# Sequence changes at a basic helical face: a minibinder against a DUF982 domain-containing protein

One arginine stands out on the target's helical face, because residues from both of the binder's contacting helices gather around it. The target is a DUF982 domain-containing protein from *Neorhizobium*, and the binder is a 93-residue minibinder. Structures and outcomes alike are computed: each verdict is a model's in silico estimate of binding, not a measurement.

Target sequence: MQPREADQGKKRPVRWRTVAVKFTNQAPEKVETPGEALDKLLHDWPREDGRHYRSAKTNCRAAAKAQLDPELAREAFLRATAEAEILGPSDDEGKG

Starting binder sequence: SEEYQPYFLFYNRVVYFIDRMEAAGESGERLRRTKAVLRAAEDAMNDLLDVDEEAERLEAAGDPAAAAVRARVRRIIRYLRRLQPQKTFLLNQ

Computed backbone of the complex, before any changes:
């Protein structure tokens, strides 16, 4: 039996490749972590009745707790932004 | 941790499968059953995250109640495993 790793030390932000979001009548915003994404989903989302909205909340919460690969949560978040019609311009303008 | 990742993968695949069914114009009992599986999986995944968070808090406090909460985590995992065969049946068009 192997003990679980003790990683209860200082938490590091989980980062993913930037997602641009464009809310109606606001400047585009950059979302760089699952925690930032979850905050937007909980507090700023324009359509809270879609399956991708609900999936993104669950995935981003899990990724922010390091219980899910952040790339999977990023995919779920992108689908939620597409569902809500707020996916911003591609990240070609960001640094790679 | 990787412990819960297979159950998120399962949940996400049901989400995507419903998208494909709707894009193909599916309506009726198969779609309705798949949406019921999605709702069940979603509720269980959120409950898992809640209960896991509570267990972590109790363990950090040294509270012996953590063991009972960990038993709830295992029961939720068992439930999710039972849902997976239902998804496989539905996905085999």
């Amino acid at each position: 039996m192997q003990p679980r790793e003790a990683d209860q030390g200082k938490k590091r932000p989980v980062r993913w490749r930037t997602v641009a979001v464009k809310f109606t009548n606001q400047a585009p915003e950059k979302v760089e972590t699952p925690g930032e994404a979850l905050d937007k989903l909980l507090h700023d989302w324009p359509r809270e009745d879609g399956r991708h909205y609900r999936s993104a909340k669950t995935n981003c919460r899990a990724a922010a707790k390091a219980q899910l690969d952040p790339e999977l949560a990023r995919e779920a978040f992108l689908r939620a932004t597409a569902e809500a019609e707020i996916l911003g311009p591609s990240d070609d303008e960001g640094k790679g | 941790s990787e412990e819960y990742q297979p159950y998120f993968l399962f949940y996400n695949r049901v989400v995507y499968f419903i998208d494909r069914m709707e894009a193909a114009g599916e309506s009726g009992e198969r779609l309705r059953r798949t949406k019921a599986v999605l709702r069940a999986a979603e509720d269980a995944m959120n409950d898992l995250l809640d209960v896991d968070e509570e267990a972590e808090r109790l363990e950090a406090a040294g509270d012996p109640a953590a063991a009972a909460v960990r038993a709830r985590v295992r029961r939720i995992i068992r439930y999710l495993r039972r849902l997976q065969p239902q998804k496989t049946f539905l996905l085999n068009q």

That arginine is R51. In the starting design, the binder's V15, I18 and L38 lie against it, D19 and E22 form salt bridges with it, and K35 brings a like charge close. More positive charge follows along the target at R54, R61, K65 and R79. Between and beyond these lie the small or polar residues S55, T58, N59 and A62, then a loop, A66 to D69, and the greasy L72. Binder helix 1 covers R51, the middle of the site and the loop, while helix 2 runs past R54, R61 and K65.

## 1. V15I and N46F

The first variant changes two binder residues. On helix 1, V15 rests against the target's R51; on helix 2, N46 hydrogen-bonds to T58. The variant underperforms the starting design in silico, so the start remains the best design so far. I15 now meets S55 instead of R51, and F46 still covers T58 but without the hydrogen bond. Trading a polar side chain for an aromatic one probably contributes, though V15I may too.

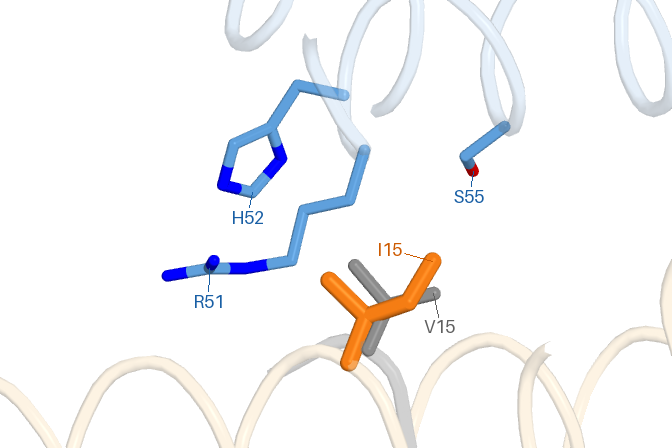
V15I beside target residues R51, H52 and S55, with the old side chain in gray, the new one in orange and the target in blue. These views use one predicted model apiece and draw its polar contacts as dashes; a bond that most other predictions lack is treated as absent in the text.

## 2. Q5L and E42R

Q5, on helix 1, touches L68 and L72 and hydrogen-bonds to the backbone of D69. E42, on helix 2, forms a salt bridge with R54. With both mutated, the variant underperforms by a wide margin in silico, and the starting design stays in place. L5 has only faint contact with L68 and L72 and cannot replace the hydrogen bond, while R42 sets a positive charge against the positive R54. Either loss could plausibly hurt; the pair does not show which dominates.

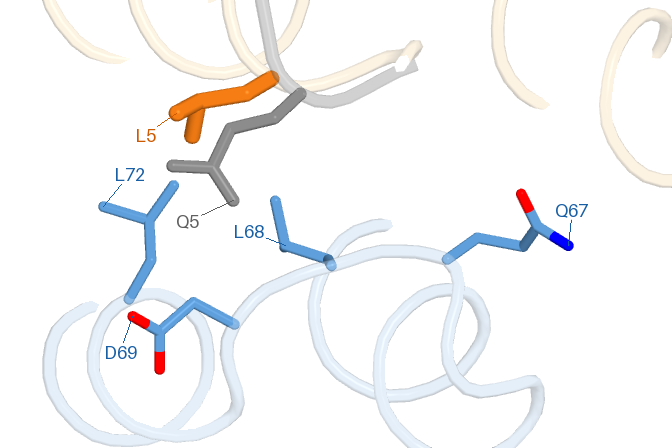
Q5L beside target residues Q67, L68, D69 and L72.

## 3. E22Q and D52Y

In this variant, E22 on helix 1 gives up its place in a salt bridge with R51, and D52 on helix 2, which hydrogen-bonds to Q67, becomes tyrosine. In silico, it underperforms the best design so far, which is still the start. Q22 keeps a hydrogen bond to R51, and Y52 keeps one to Q67 while adding surface contact there. Both mutations remove a negative charge from a binder facing a basic surface, a likely reason for the loss.

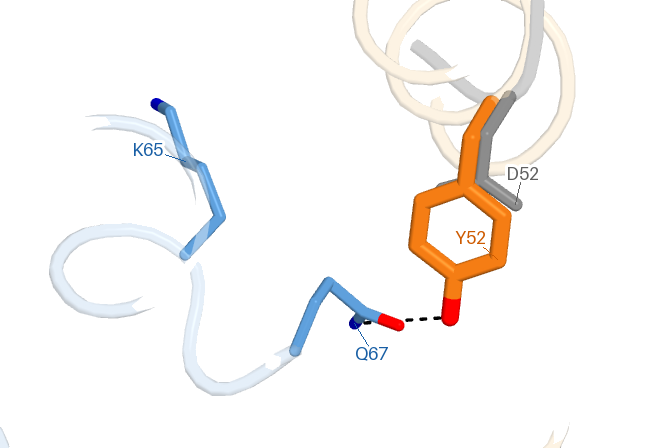
D52Y beside target residues K65 and Q67.

## 4. E2R and L9I

E2 sits in the loop ahead of helix 1 and has no steady contact with the target. L9, on helix 1, lies against L72. The variant carrying E2R and L9I outperforms the starting design in silico and becomes the best design so far, so both mutations are carried forward. R2 now reaches Q67 and D69, and I9 keeps the contact with L72. A positive side chain near the acidic D69 is a reasonable explanation, but L9I is not tested separately.

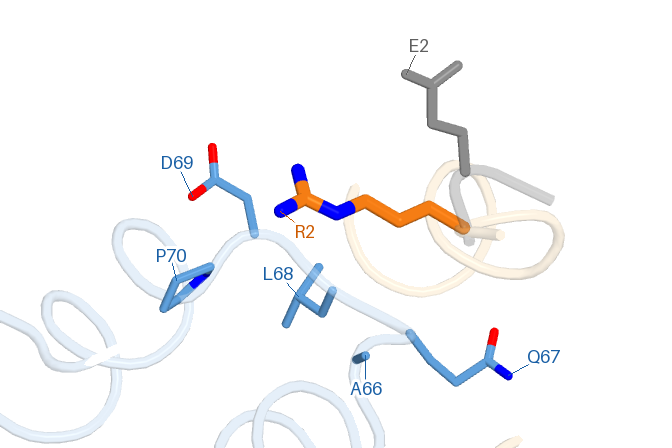
E2R beside target residues A66, Q67, L68, D69 and P70.

## 5. N46Q and D50K

Both mutations fall on helix 2, where N46 hydrogen-bonds to T58 and D50 forms a salt bridge with R61. The variant performs on a par with the best design so far in silico, and neither mutation is kept. Q46 hydrogen-bonds to both T58 and R61, whereas K50 has no steady partner. E53 also loses its salt bridge with R61, while D43 gains one with R54. The gains may offset the losses.

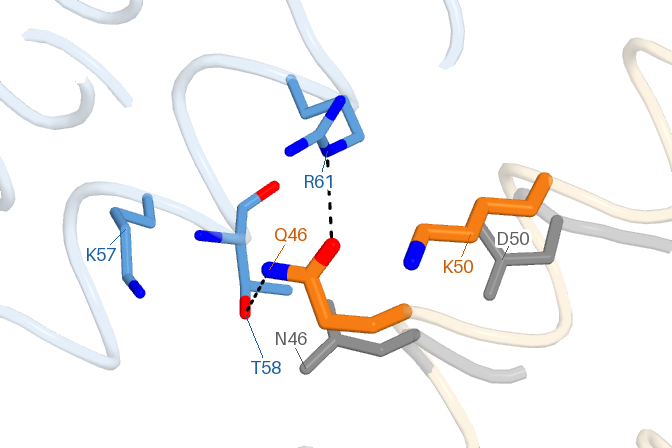
N46Q and D50K beside target residues K57, T58 and R61.

## 6. D19E and L49R

D19, on helix 1, forms a salt bridge with R51 and a hydrogen bond to H52. L49, on helix 2, lies across R61, A62 and K65. Mutating both gives a variant that falls far short, underperforming the best design so far by a wide margin in silico. E19 keeps the bond to H52 but trades R51 for a salt bridge with R79. R49 brings its positive charge up to R61, and the nearby N46, D50 and E53 lose their polar contacts. Repulsion between like charges around R61 is a likely cause.

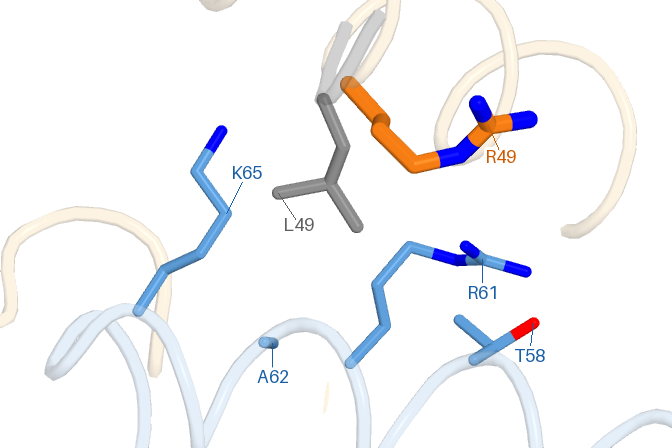
L49R beside target residues T58, R61, A62 and K65.

## 7. N12R and L49Y

Position 49 changes again, this time to tyrosine, alongside N12R on helix 1. N12 hydrogen-bonds to N59, and L49 covers R61, A62 and K65. In silico, this variant also underperforms by a wide margin, leaving the best design so far unchanged. R12 turns to the backbone of L72 and to E75, giving up N59. Y49 holds R61 and A62 and adds Q67, but loses K65; elsewhere, I9 loses L72 and V15 loses R51. Both new side chains are much bulkier, which may disturb the packing, though their effects cannot be separated.

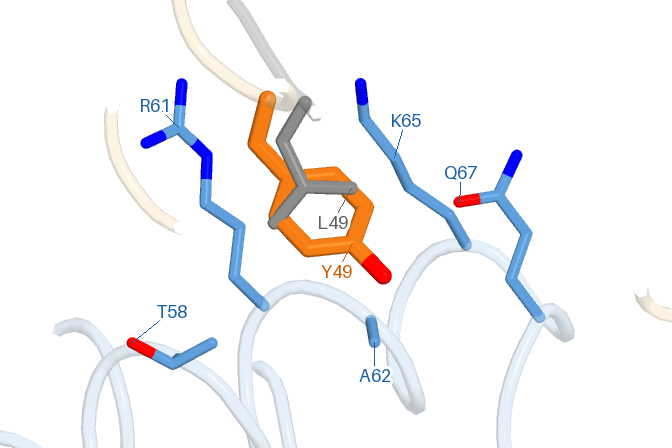
L49Y beside target residues T58, R61, A62, K65 and Q67.

## 8. S1G and D19E

S1, in the leading loop, only grazes A66 and Q67. D19 bonds to R51 and H52 as before. With S1G and D19E together, the variant matches the best design so far in silico, and the best design is retained. G1 has the same faint contacts as S1. E19 again keeps H52 and exchanges the salt bridge with R51 for one with R79. Glutamate preserves the negative charge among basic residues, which probably explains the tolerance. It also makes L49R the likelier source of the earlier large loss with D19E.

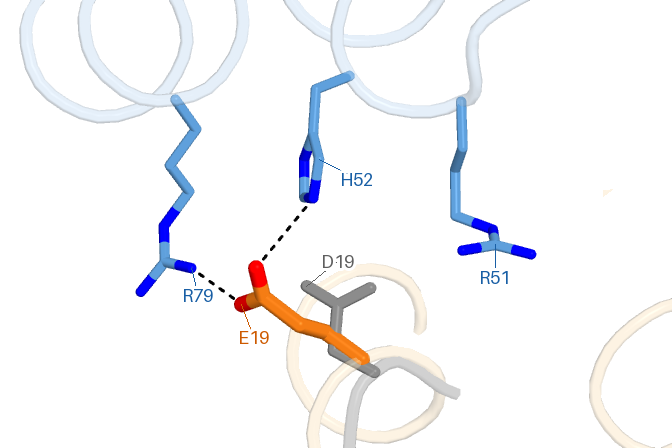
D19E beside target residues R51, H52 and R79.

## 9. D50V and E56D

Two acidic residues on helix 2 change here: D50, in a salt bridge with R61, and E56, in a salt bridge with K65. The variant is level with the best design so far in silico and does not replace it. Neither V50 nor D56 keeps a steady contact, and E53 loses its salt bridge with R61 as well. The contacts alone do not explain why so many losses cost so little.

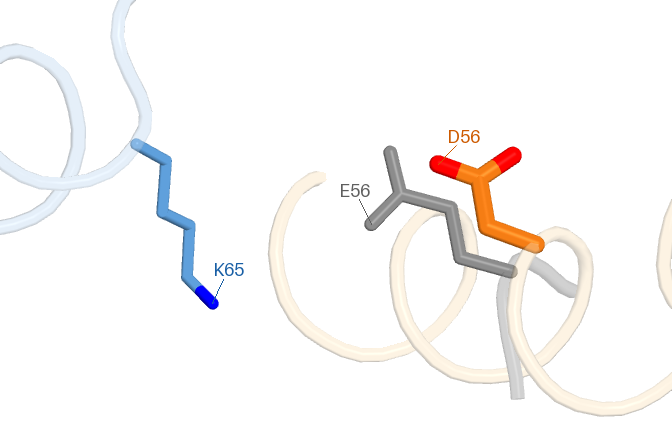
E56D beside target residue K65.

## 10. R39N and E53D

On helix 2, R39 places a like charge near R54, and E53 forms salt bridges with R61 and K65. Changing them to N39 and D53 yields a variant that performs about as well as the best design so far in silico, so the design carried forward is the same. N39 removes the like charge and only skims R54. D53 keeps both salt bridges, though not the closer packing against K65. Retained charge at position 53 fits the steady result.

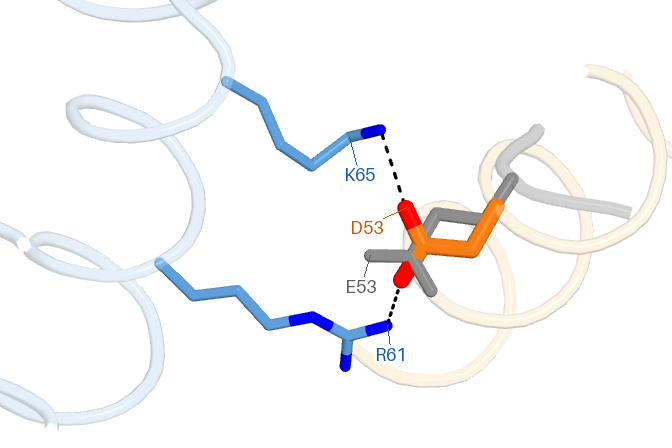
E53D beside target residues R61 and K65.

## 11. E42S and L49T

E42 forms a salt bridge with R54, and L49 covers R61, A62 and K65. Mutated to serine and threonine, they give a variant that underperforms the best design so far by a wide margin in silico. S42 has only slight contact with R54 and T58. T49 still lies against R61 and A62 and gains a hydrogen bond to K65 through its own backbone. One mutation removes a charge opposite R54 and the other shrinks a greasy side chain; either or both may be responsible.

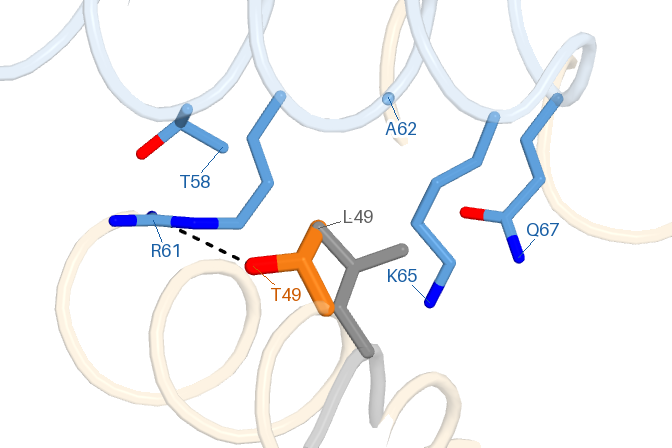
L49T beside target residues T58, R61, A62, K65 and Q67.

## 12. Q5S and Y11L

Both mutations are on helix 1. Q5 touches L68 and hydrogen-bonds to the backbone of D69, while Y11 lies against S55. The variant underperforms in silico, and the best design so far holds its place. S5 is left with marginal contact at L68 and D69, and L11 has no steady partner. Serine is probably too short to replace glutamine here, but the loss at Y11 could matter as much.

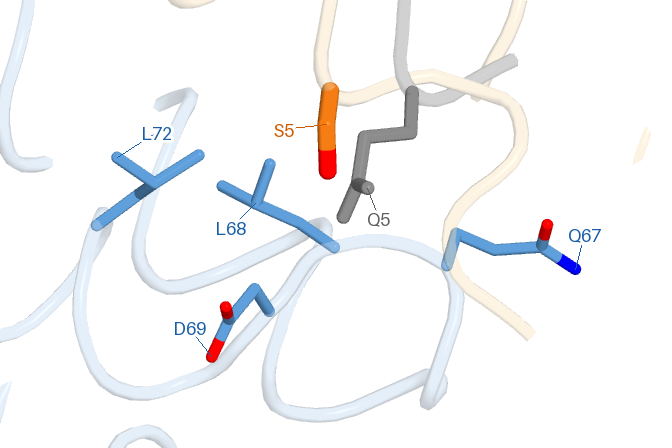
Q5S beside target residues Q67, L68, D69 and L72.

## 13. S1L and R2I

The leading loop changes at two neighboring positions. S1 makes slight contact with A66 and Q67; R2, carried in the best design so far, reaches Q67 and D69. With L1 and I2 in their place, the variant underperforms that design in silico. L1 has no steady contact, and I2 touches Q67 and L68 but no longer D69. Loss of the positive charge near D69 is a likely reason, with S1L as a possible contributor.

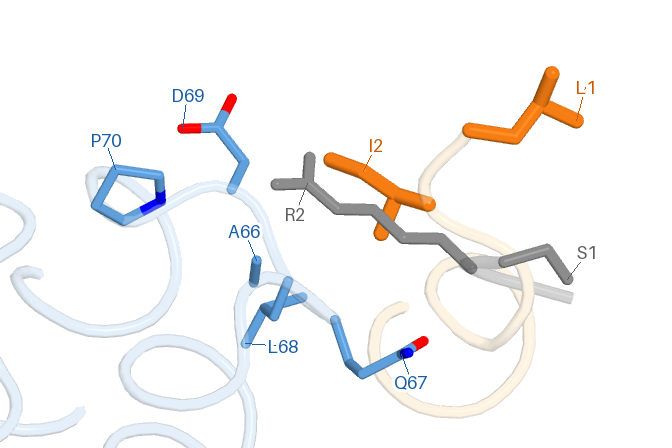
R2I and S1L beside target residues A66, Q67, L68, D69 and P70.

## 14. Y16L and M45G

Y16, on helix 1, lies against R79, and M45, on helix 2, has only a marginal contact with T58. The variant with Y16L and M45G outperforms the best design so far in silico and takes its place, carrying both mutations forward along with R2 and I9. L16 keeps the contact with R79, while G45 has none. The backbones of E3, Y4 and Q5 now hydrogen-bond to Q67. These gains lie away from both mutations, so the contacts do not show how either one produces them.

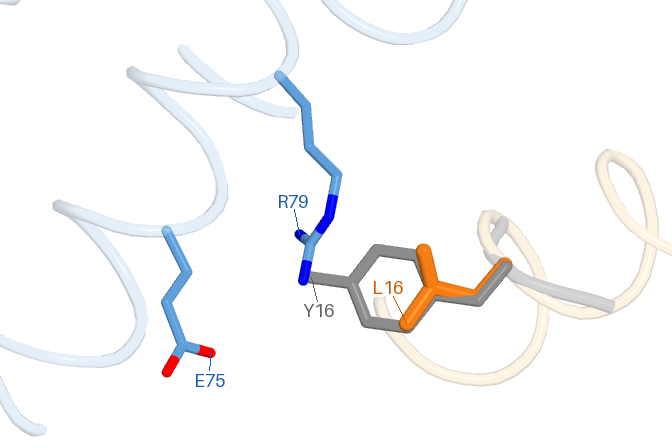
Y16L beside target residues E75 and R79.

## 15. R2K and I18V

In the new best design, R2 touches Q67, L68 and D69 and forms a salt bridge with D69, while I18 lies against R51. Replacing them with K2 and V18 gives a variant that neither outperforms nor underperforms the best design so far in silico, and R2 and I18 stay. K2 keeps Q67 and L68 but not the salt bridge, and V18 still meets R51. Both swaps are conservative: positive for positive and greasy for greasy, which probably accounts for the small effect.

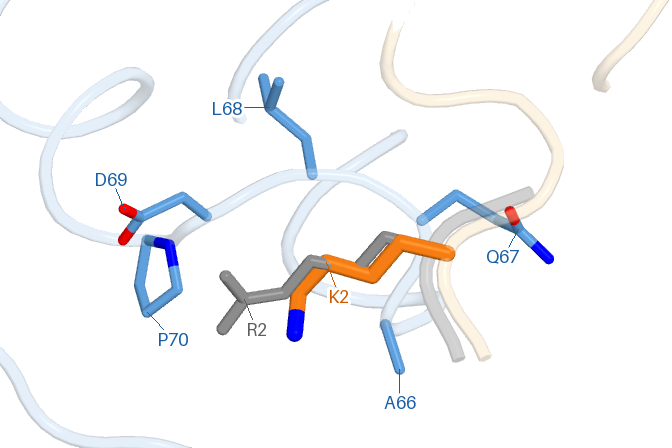
R2K beside target residues A66, Q67, L68, D69 and P70.

## 16. E22D and D50L

E22 forms a salt bridge with R51, and D50 forms one with R61. The variant with D22 and L50 keeps pace with the best design so far in silico, without displacing it. D22 retains its salt bridge, whereas L50 has no steady contact. E53 loses R61 and D52 loses K65, but V15, N46 and L49 gain contacts with S55, T58 and Q67. Preserved charge at position 22 fits the result.

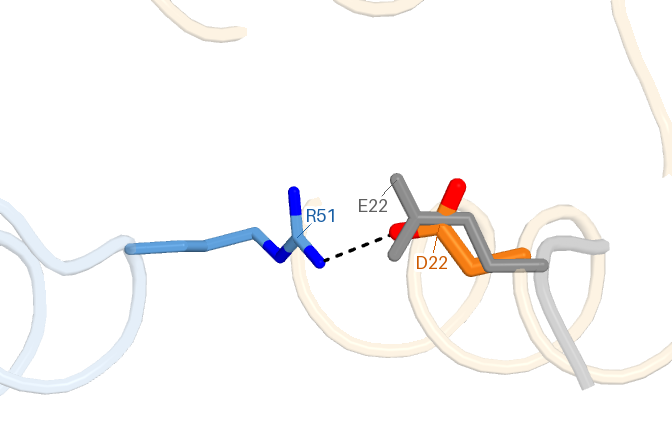
E22D beside target residue R51.

## 17. R2V and E42D

R2 pairs with D69 and covers Q67 and L68; E42 pairs with R54. Changed to valine and aspartate, they give a variant that underperforms the best design so far in silico. V2 only brushes A66 and Q67, and the backbone hydrogen bonds from E3 and Q5 to Q67 disappear. D42 stays against R54 and hydrogen-bonds to T58, but the salt bridge is gone. Loss of the positive charge at position 2 is a likely contributor, and the shorter acid at 42 may add to it.

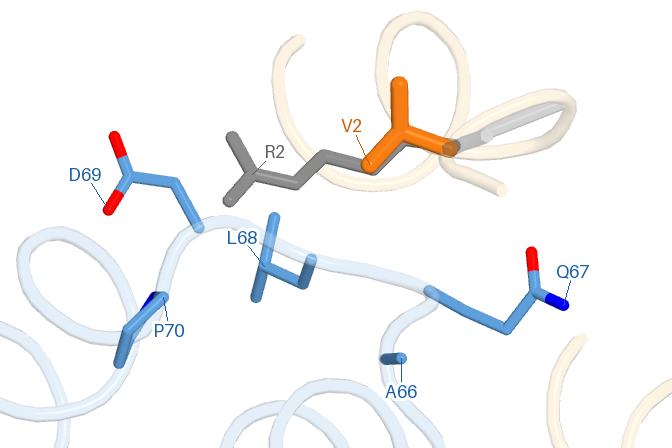
R2V beside target residues A66, Q67, L68, D69 and P70.

## The best design overall

The best design overall is the one carrying E2R, L9I, Y16L and M45G. It outperforms the starting design by a wide margin in silico, and the model is confident in its predicted interface.

Final binder sequence: SREYQPYFIFYNRVVLFIDRMEAAGESGERLRRTKAVLRAAEDAGNDLLDVDEEAERLEAAGDPAAAAVRARVRRIIRYLRRLQPQKTFLLNQ

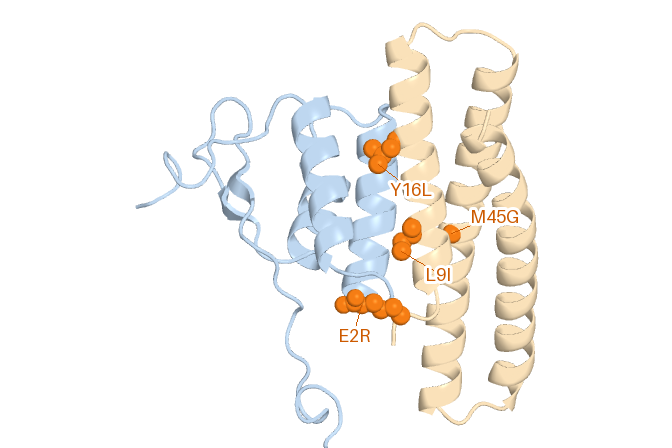
The whole final complex, with the target in pale blue, the binder in pale orange and the side chains that differ from the start as orange spheres.

## What this target wants from a binder

The predictions favor a binder with acidic side chains facing the target's arginines and lysine, greasy ones between them, and a positive residue at the loop. On helix 2, L49 appears to be the key greasy position: arginine, tyrosine and threonine there all come with large predicted losses. Each had a partner mutation, but the case is strongest against arginine, whose partner D19E is tolerated alongside S1G. Glutamate is favored at position 42, opposite R54. Arginine, serine and aspartate all accompany losses, although always beside another mutation that could share the blame.

Near the loop, position 2 favors a positive side chain. Arginine arrives with a gain and lysine holds level, while isoleucine and valine come with losses. Glutamine is favored at position 5, where its side chain reaches the backbone of D69; leucine and serine both lose that bond in weaker variants.

Acidity at positions 19 and 22 suits the surroundings of R51, and either glutamate or aspartate seems acceptable. At position 46, a polar side chain that can reach T58 looks safer than phenylalanine. Not every salt bridge carries equal weight: lysine, valine and leucine at position 50 all lose the one with R61 at no clear predicted cost. The benefit of Y16L and M45G remains joint, as does that of E2R and L9I.

The predictions therefore advise against placing positive charge beside R54 or R61, replacing L49, or putting a greasy side chain at position 2 or 5. Whether any of these designs truly binds remains unknown.